# Side-chain chemistry at a nanobody interface with a DUF2004 protein

Target, a DUF2004 domain-containing protein (possibly one domain of it): MINNLSIVENIEEAETQALHFGLDVTGMDPDSVIMKVNEYIVLNAITKPVPETNSIQIELSDILTLRNEITDFIAEYRVLNILAGESKRYIVLCKLEDEHNDSYDLLFYVLDDNNNLELLTADEWPDVEKLYEEQV

Starting nanobody: EVQLVESGGGLVQAGESLRLSCAASGSIENVLFTGWYRQPPGKQREGVAAINSIGGTIYAESVKGRFAISKANAKNTVYLQMNSLRPEDTAVYYCKVATTRGDYWGQGTQVTVSS

Here is the predicted structure of the unmutated complex.
Amino acid sequence: MINNLSIVENIEEAETQALHFGLDVTGMDPDSVIMKVNEYIVLNAITKPVPETNSIQIELSDILTLRNEITDFIAEYRVLNILAGESKRYIVLCKLEDEHNDSYDLLFYVLDDNNNLELLTADEWPDVEKLYEEQV
Amino acid sequence: EVQLVESGGGLVQAGESLRLSCAASGSIENVLFTGWYRQPPGKQREGVAAINSIGGTIYAESVKGRFAISKANAKNTVYLQMNSLRPEDTAVYYCKVATTRGDYWGQGTQVTVSS
């Protein structure tokens, strides 16, 4: 897996990561920015636990077993959407245990040809959000 | 420096309950999550349960429905209620507090479940 997310300790790193995650931190004090960004980092630090083999196809409604690199917990995630961009595919996940709650976090990744999860760049977020809204 | 102290471990029979406590010696700032981890004999340490700053919890699949994590903020203490214990729950249990400036680990408490 690539994208080794790690906890950020200062405002400069936190603001850089906020841009990467598409988080709006305008007007927030530095300590609040650092906490918000790190909460997102912890939430989004998932990856395949072991490359058992090439996963065949990942399909809508599949359940993926993923490891969080920061907490070391392994959990199941539901594939809510697979979005086709111009040159990339994107995947939208939620934690399986949360899928029937009134609200839950959505996790967005680039899905490469080997079924690895990569973070979106700041430039990709507006287009991916538009694609997602069109599928709902 | 703040220290975490686990307590409540011991020897019990299968089907019984234990409650582990993790008490911090002082306030810890910028906590992202607090969790319980365990190391079974001859195996790597594994996550058991964690609770985040807004009360959200996660559990290992093997303990769901049997274990419950909770915290008492006024006491700087996190608890793990362990019900319906099985021999495979035998391990040294550690608490961890993850912060924006690093992690705190306790020294561990032994839980032994005999059949």

The site combines a helical surface (target D31, I34, M35, N38, E39, V42 and L43), strand residues (D72, F73 and K95), nearby E97 and loops (I7 to E9, I70 and T71). Numbering is sequential along each chain and follows no antibody scheme.

At the start, the nanobody's CDR1 rests on the helical surface and loops, CDR2 reaches target E39, F73 and K95, and CDR3 meets target I34. In the framework, Y37 hydrogen-bonds to the backbone of target T71, and K64 forms a salt bridge with target E97.

Every structure and effect described here is computed, and none is measured. Each variant is one substitution in the current lead, initially the starting nanobody, and is compared with that lead.

## 1. Y59->N

Y59->N, in CDR2, is predicted to be harmless but brings no gain. The tyrosine only grazes target F73, whereas asparagine hydrogen-bonds to target E97, with the backbone also taking part. Meanwhile, binder K64 loses its salt bridge to that glutamate, so the two changes may cancel. The lead keeps Y59.

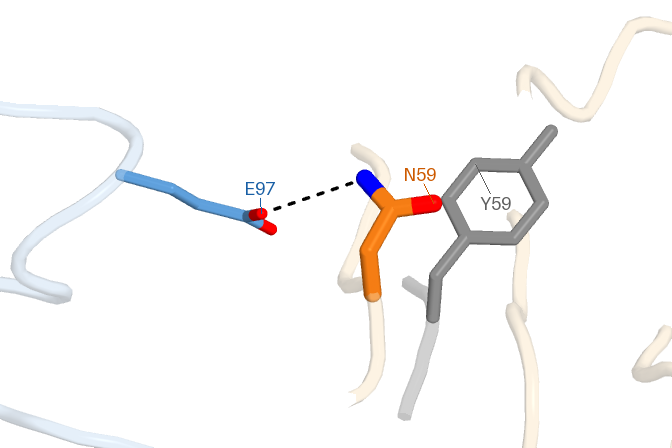
Y59->N beside target E97, with the old side chain gray, the new one orange and the target blue. Throughout, dashed lines are the polar contacts of just the one model drawn; the discussion ignores those that don't recur across predictions.

## 2. I58->E

With I58->E, in CDR2, predicted affinity increases. Isoleucine packs against target F73 and K95. Glutamate still lies against the ring and also forms a salt bridge with the lysine. Its likely advantage is that it offers both a short hydrocarbon stretch and a negative tip. This variant becomes the current lead.

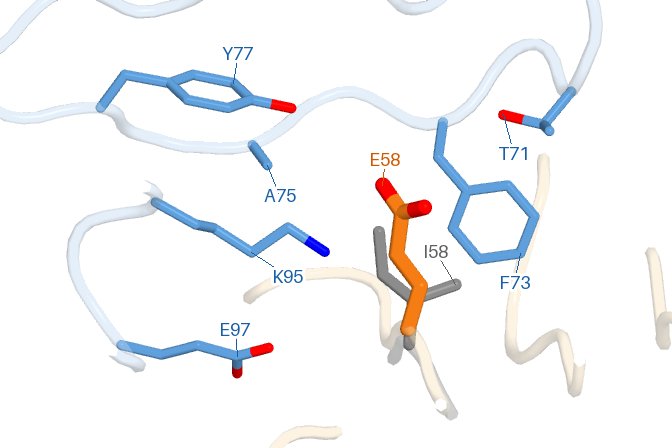
I58->E with target F73, K95 and their neighbours.

## 3. L32->G

The CDR1 variant L32->G ranks far lower. Leucine nestles among target I7, M35 and N38, and with glycine the nanobody cannot be placed reliably. Removing the side chain probably gives up important hydrophobic packing and may loosen the loop. L32 stays.

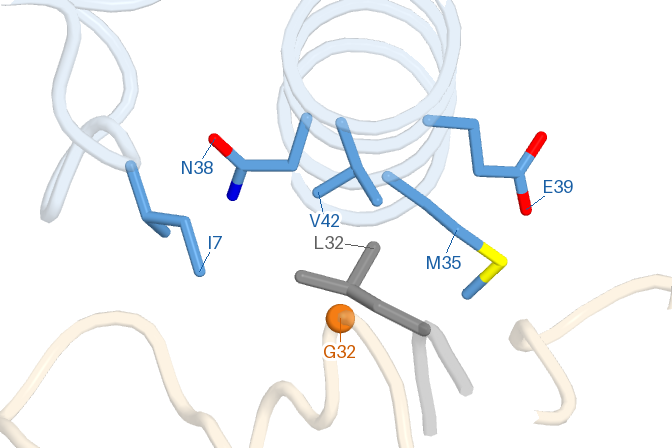
L32->G amid target I7, M35, N38, E39 and V42.

## 4. S53->P

S53->P, in CDR2, is predicted to be very harmful. Serine hydrogen-bonds to target E39, while proline makes no lasting contact. Added packing of binder Y37 on target T71 and binder K64 on target E97 does not compensate. Proline cannot donate a hydrogen bond and restricts the backbone, and either could contribute. The serine is retained.

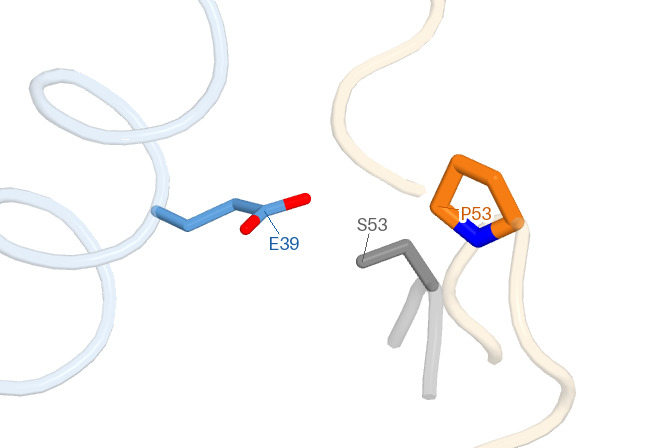
S53->P next to target E39.

## 5. T57->P

T57->P, also in CDR2, ranks about level with the lead. Threonine only brushes target K95, and proline has no stable partner. Elsewhere, binder I54 gains packing against target E39 and L43, and binder T100 against target M35, without a net benefit. Proline may be tolerated here because it displaces so little. It is not carried forward.

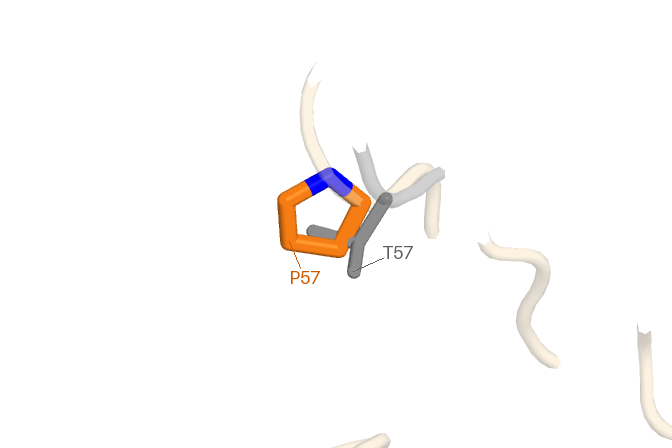
T57->P, with no target residue near enough to show.

## 6. V31->N

The V31->N variant, in CDR1, is predicted to bind more weakly. Both side chains make only glancing contact with target M35, so the contacts do not explain the loss. Valine might help shape the loop that presents binder L32 and F33. The lead keeps V31.

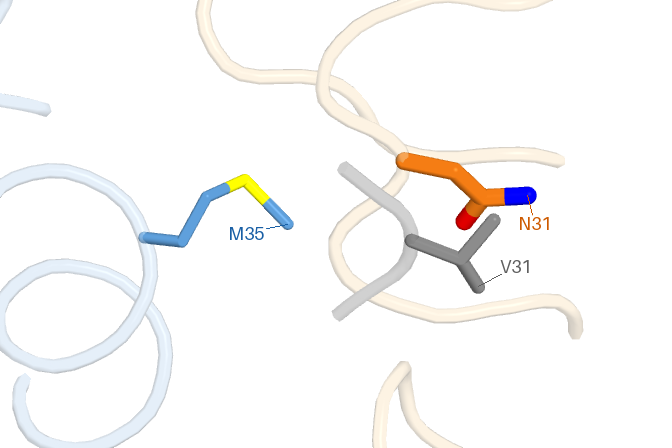
V31->N near target M35.

## 7. E58->Y

Predicted affinity decreases sharply with E58->Y in CDR2. Tyrosine packs against target K95 but gives up both the salt bridge and the packing on target F73. Isoleucine and glutamate each reach F73, which suggests that the bulky ring fits poorly as well as lacking the charge. E58 remains.

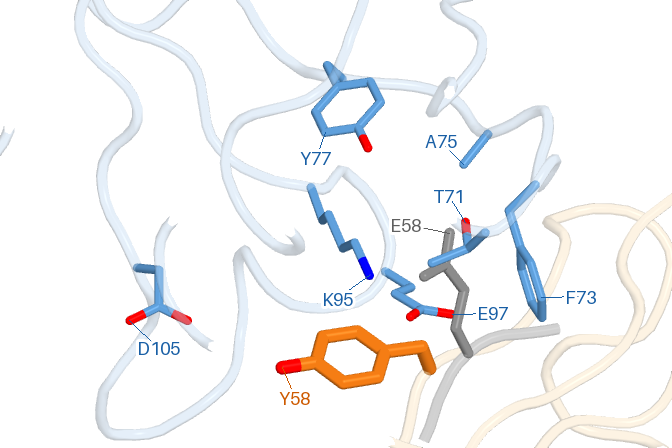
E58->Y with target F73, K95 and surrounding residues.

## 8. F33->E

F33->E, in CDR1, ranks much lower. Phenylalanine lies against target V42 and T71, and the glutamate variant yields no trustworthy model of the complex. A carboxylate is costly to strip of water, and these residues offer no positive charge in return, which plausibly accounts for the loss. F33 is kept.

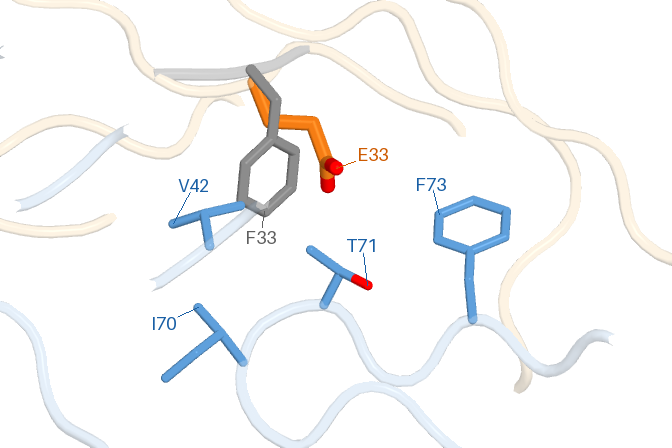
F33->E facing target V42, I70, T71 and F73.

## 9. T100->I

In CDR3, T100->I leaves predicted affinity essentially unchanged. Both residues branch close to the backbone, and both pack against target I34. The extra hydrophobic bulk finds no new partner, consistent with the neutral result. The lead keeps threonine.

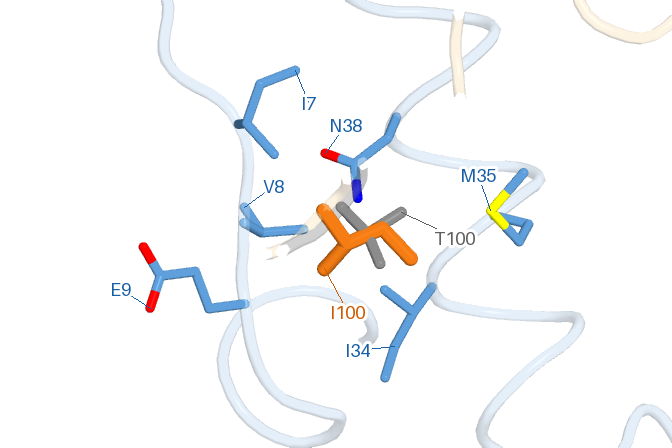
T100->I near target I7, I34, M35 and N38.

## 10. L32->Y

L32->Y, in CDR1, is predicted to bind far more weakly. The leucine's packing against target I7, M35 and N38 gives way to an uncertain binding mode. Taken with the glycine variant, this suggests a space suited to a medium aliphatic side chain, where tyrosine is too large or too polar. L32 stays.

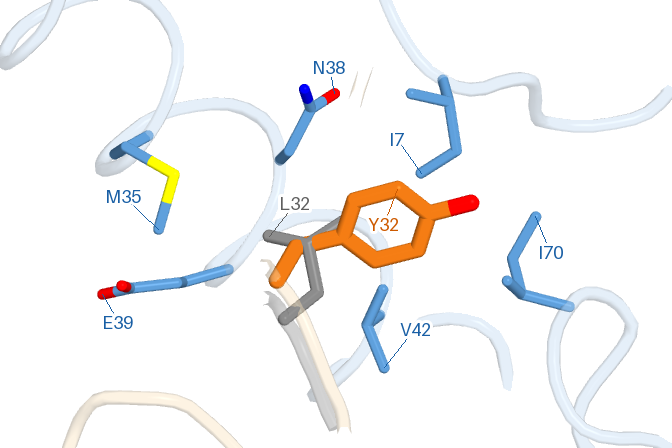
L32->Y amid target I7, M35, N38, V42 and neighbours.

## 11. N30->R

N30->R, in CDR1, is predicted to be helpful. Asparagine simply packs against target M35. Arginine keeps that contact, adds packing on target I34, forms a salt bridge with target D31 and hydrogen-bonds to the backbone of target E9. Its long stem seems to suit the hydrophobic helix face while carrying a positive charge to the acidic edge. This variant is the new lead.

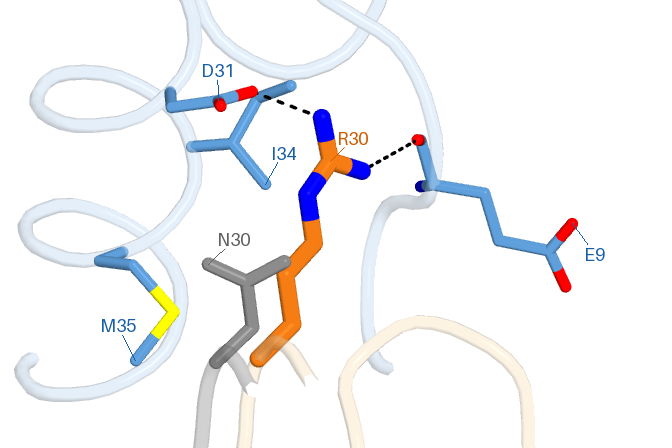
N30->R with target E9, D31, I34 and M35.

## 12. T99->R

The CDR3 substitution T99->R ranks far below the current lead. Threonine and arginine alike make only marginal contact with target I7, leaving the drop unexplained by contacts. The larger, charged residue may disturb the loop, and it gains no salt bridge. T99 is retained.

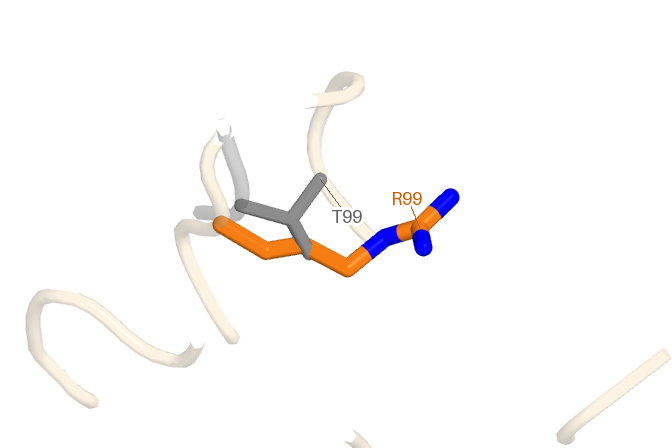
T99->R, with no target residue within drawing range.

## 13. T100->I

Made again in the lead that now carries R30, T100->I is predicted to be harmful. Threonine here packs against target I34 and N38, and isoleucine adds target M35, so more contact need not mean a better design. Binder R30 also uses target I34 and M35, and crowding could explain why a previously neutral change now has a cost. T100 stays.

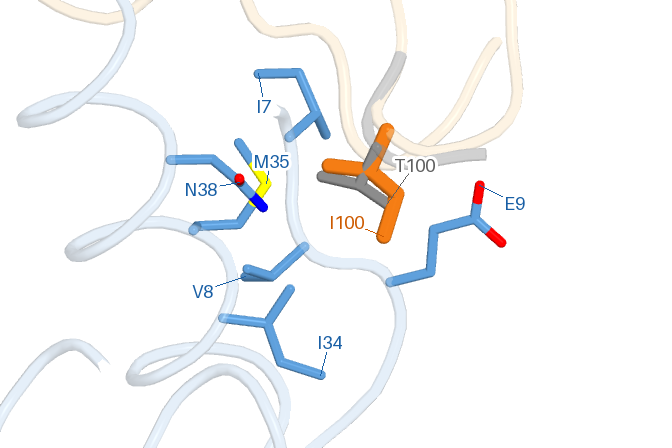
T100->I beside target E9, I34, M35 and N38.

## 14. T57->F

The T57->F variant, in CDR2, is predicted to bind more tightly. Neither residue touches the target consistently in these models, but binder S53 gains packing against target E39. The benefit may be indirect, through the conformation of CDR2, although the contacts cannot establish this. The lead takes up F57.

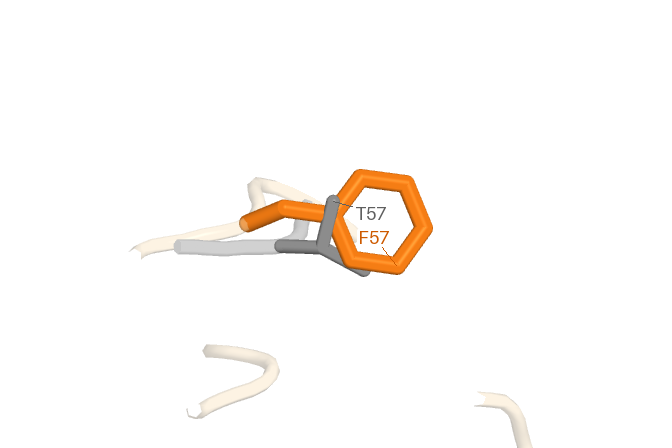
T57->F, with no target residue close enough to appear.

## 15. T34->M

Predicted affinity decreases with T34->M in CDR1. Neither side chain holds a contact with the target. Binder R30 regains its hydrogen bond to the backbone of target E9, absent from the current lead, so the contacts offer no reason for the decline. Methionine might unsettle the nanobody's own packing beside F33. The lead keeps T34.

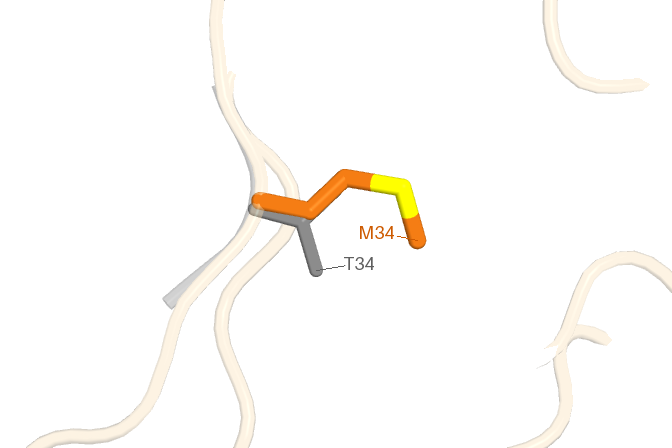
T34->M, with no target residue nearby to draw.

## 16. S53->F

S53->F, in CDR2, ranks lower. Serine both packs against and hydrogen-bonds to target E39, whereas phenylalanine only packs. Proline also loses this bond, so the hydroxyl probably matters, and proline's larger penalty may reflect backbone strain. S53 remains.

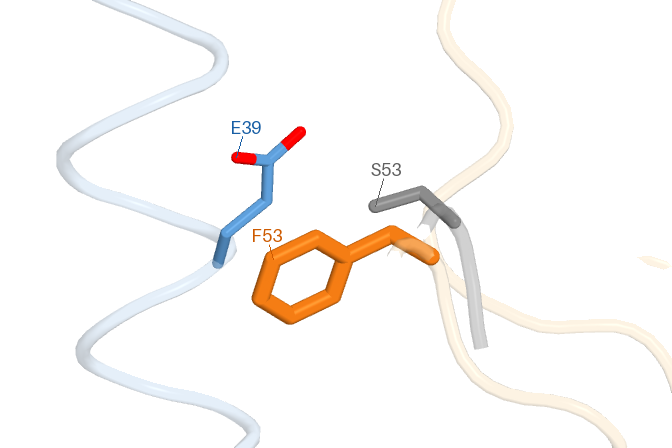
S53->F against target E39.

## The final design and what the target wants

The best design is variant 14, which combines N30->R, T57->F and I58->E. It ranks far above the starting nanobody, and its interface is predicted with confidence.

Final nanobody: EVQLVESGGGLVQAGESLRLSCAASGSIERVLFTGWYRQPPGKQREGVAAINSIGGFEYAESVKGRFAISKANAKNTVYLQMNSLRPEDTAVYYCKVATTRGDYWGQGTQVTVSS

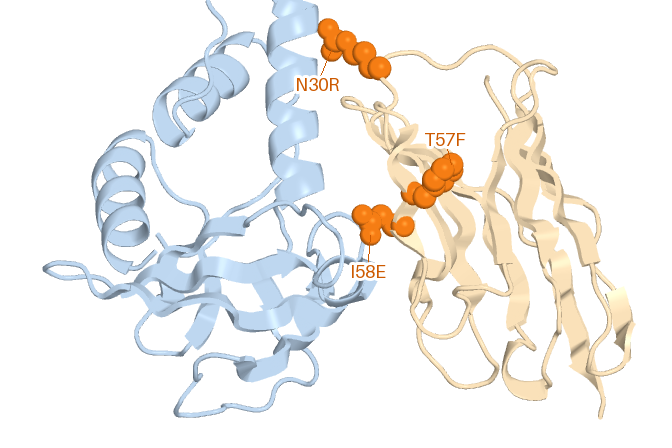
The final complex, with the target pale blue, the nanobody pale orange and the side chains at N30->R, T57->F and I58->E as orange spheres.

The predictions favor a hydrophobic centre in CDR1: a medium aliphatic residue at binder position 32 against target I7, M35, N38 and V42, and an aromatic one at 33 against target V42 and T71. Around it they favor matched polar groups: arginine at 30 for target D31, glutamate at 58 for target K95 and a small hydroxyl at 53 for target E39.

Binder Y37, A50, I54 and K64 also contact the target in the final model, but their requirements are untested. Phenylalanine at 57 appears to help indirectly, and threonine is preferred to isoleucine at 100 once R30 is present.

The predictions argue against glycine or tyrosine at binder position 32, a negative charge at 33, tyrosine at 58 and losing the hydrogen-bond donor at 53. They also favor keeping binder V31, T34 and T99, where the substitutions tried rank lower even though these residues have little or no contact with the target.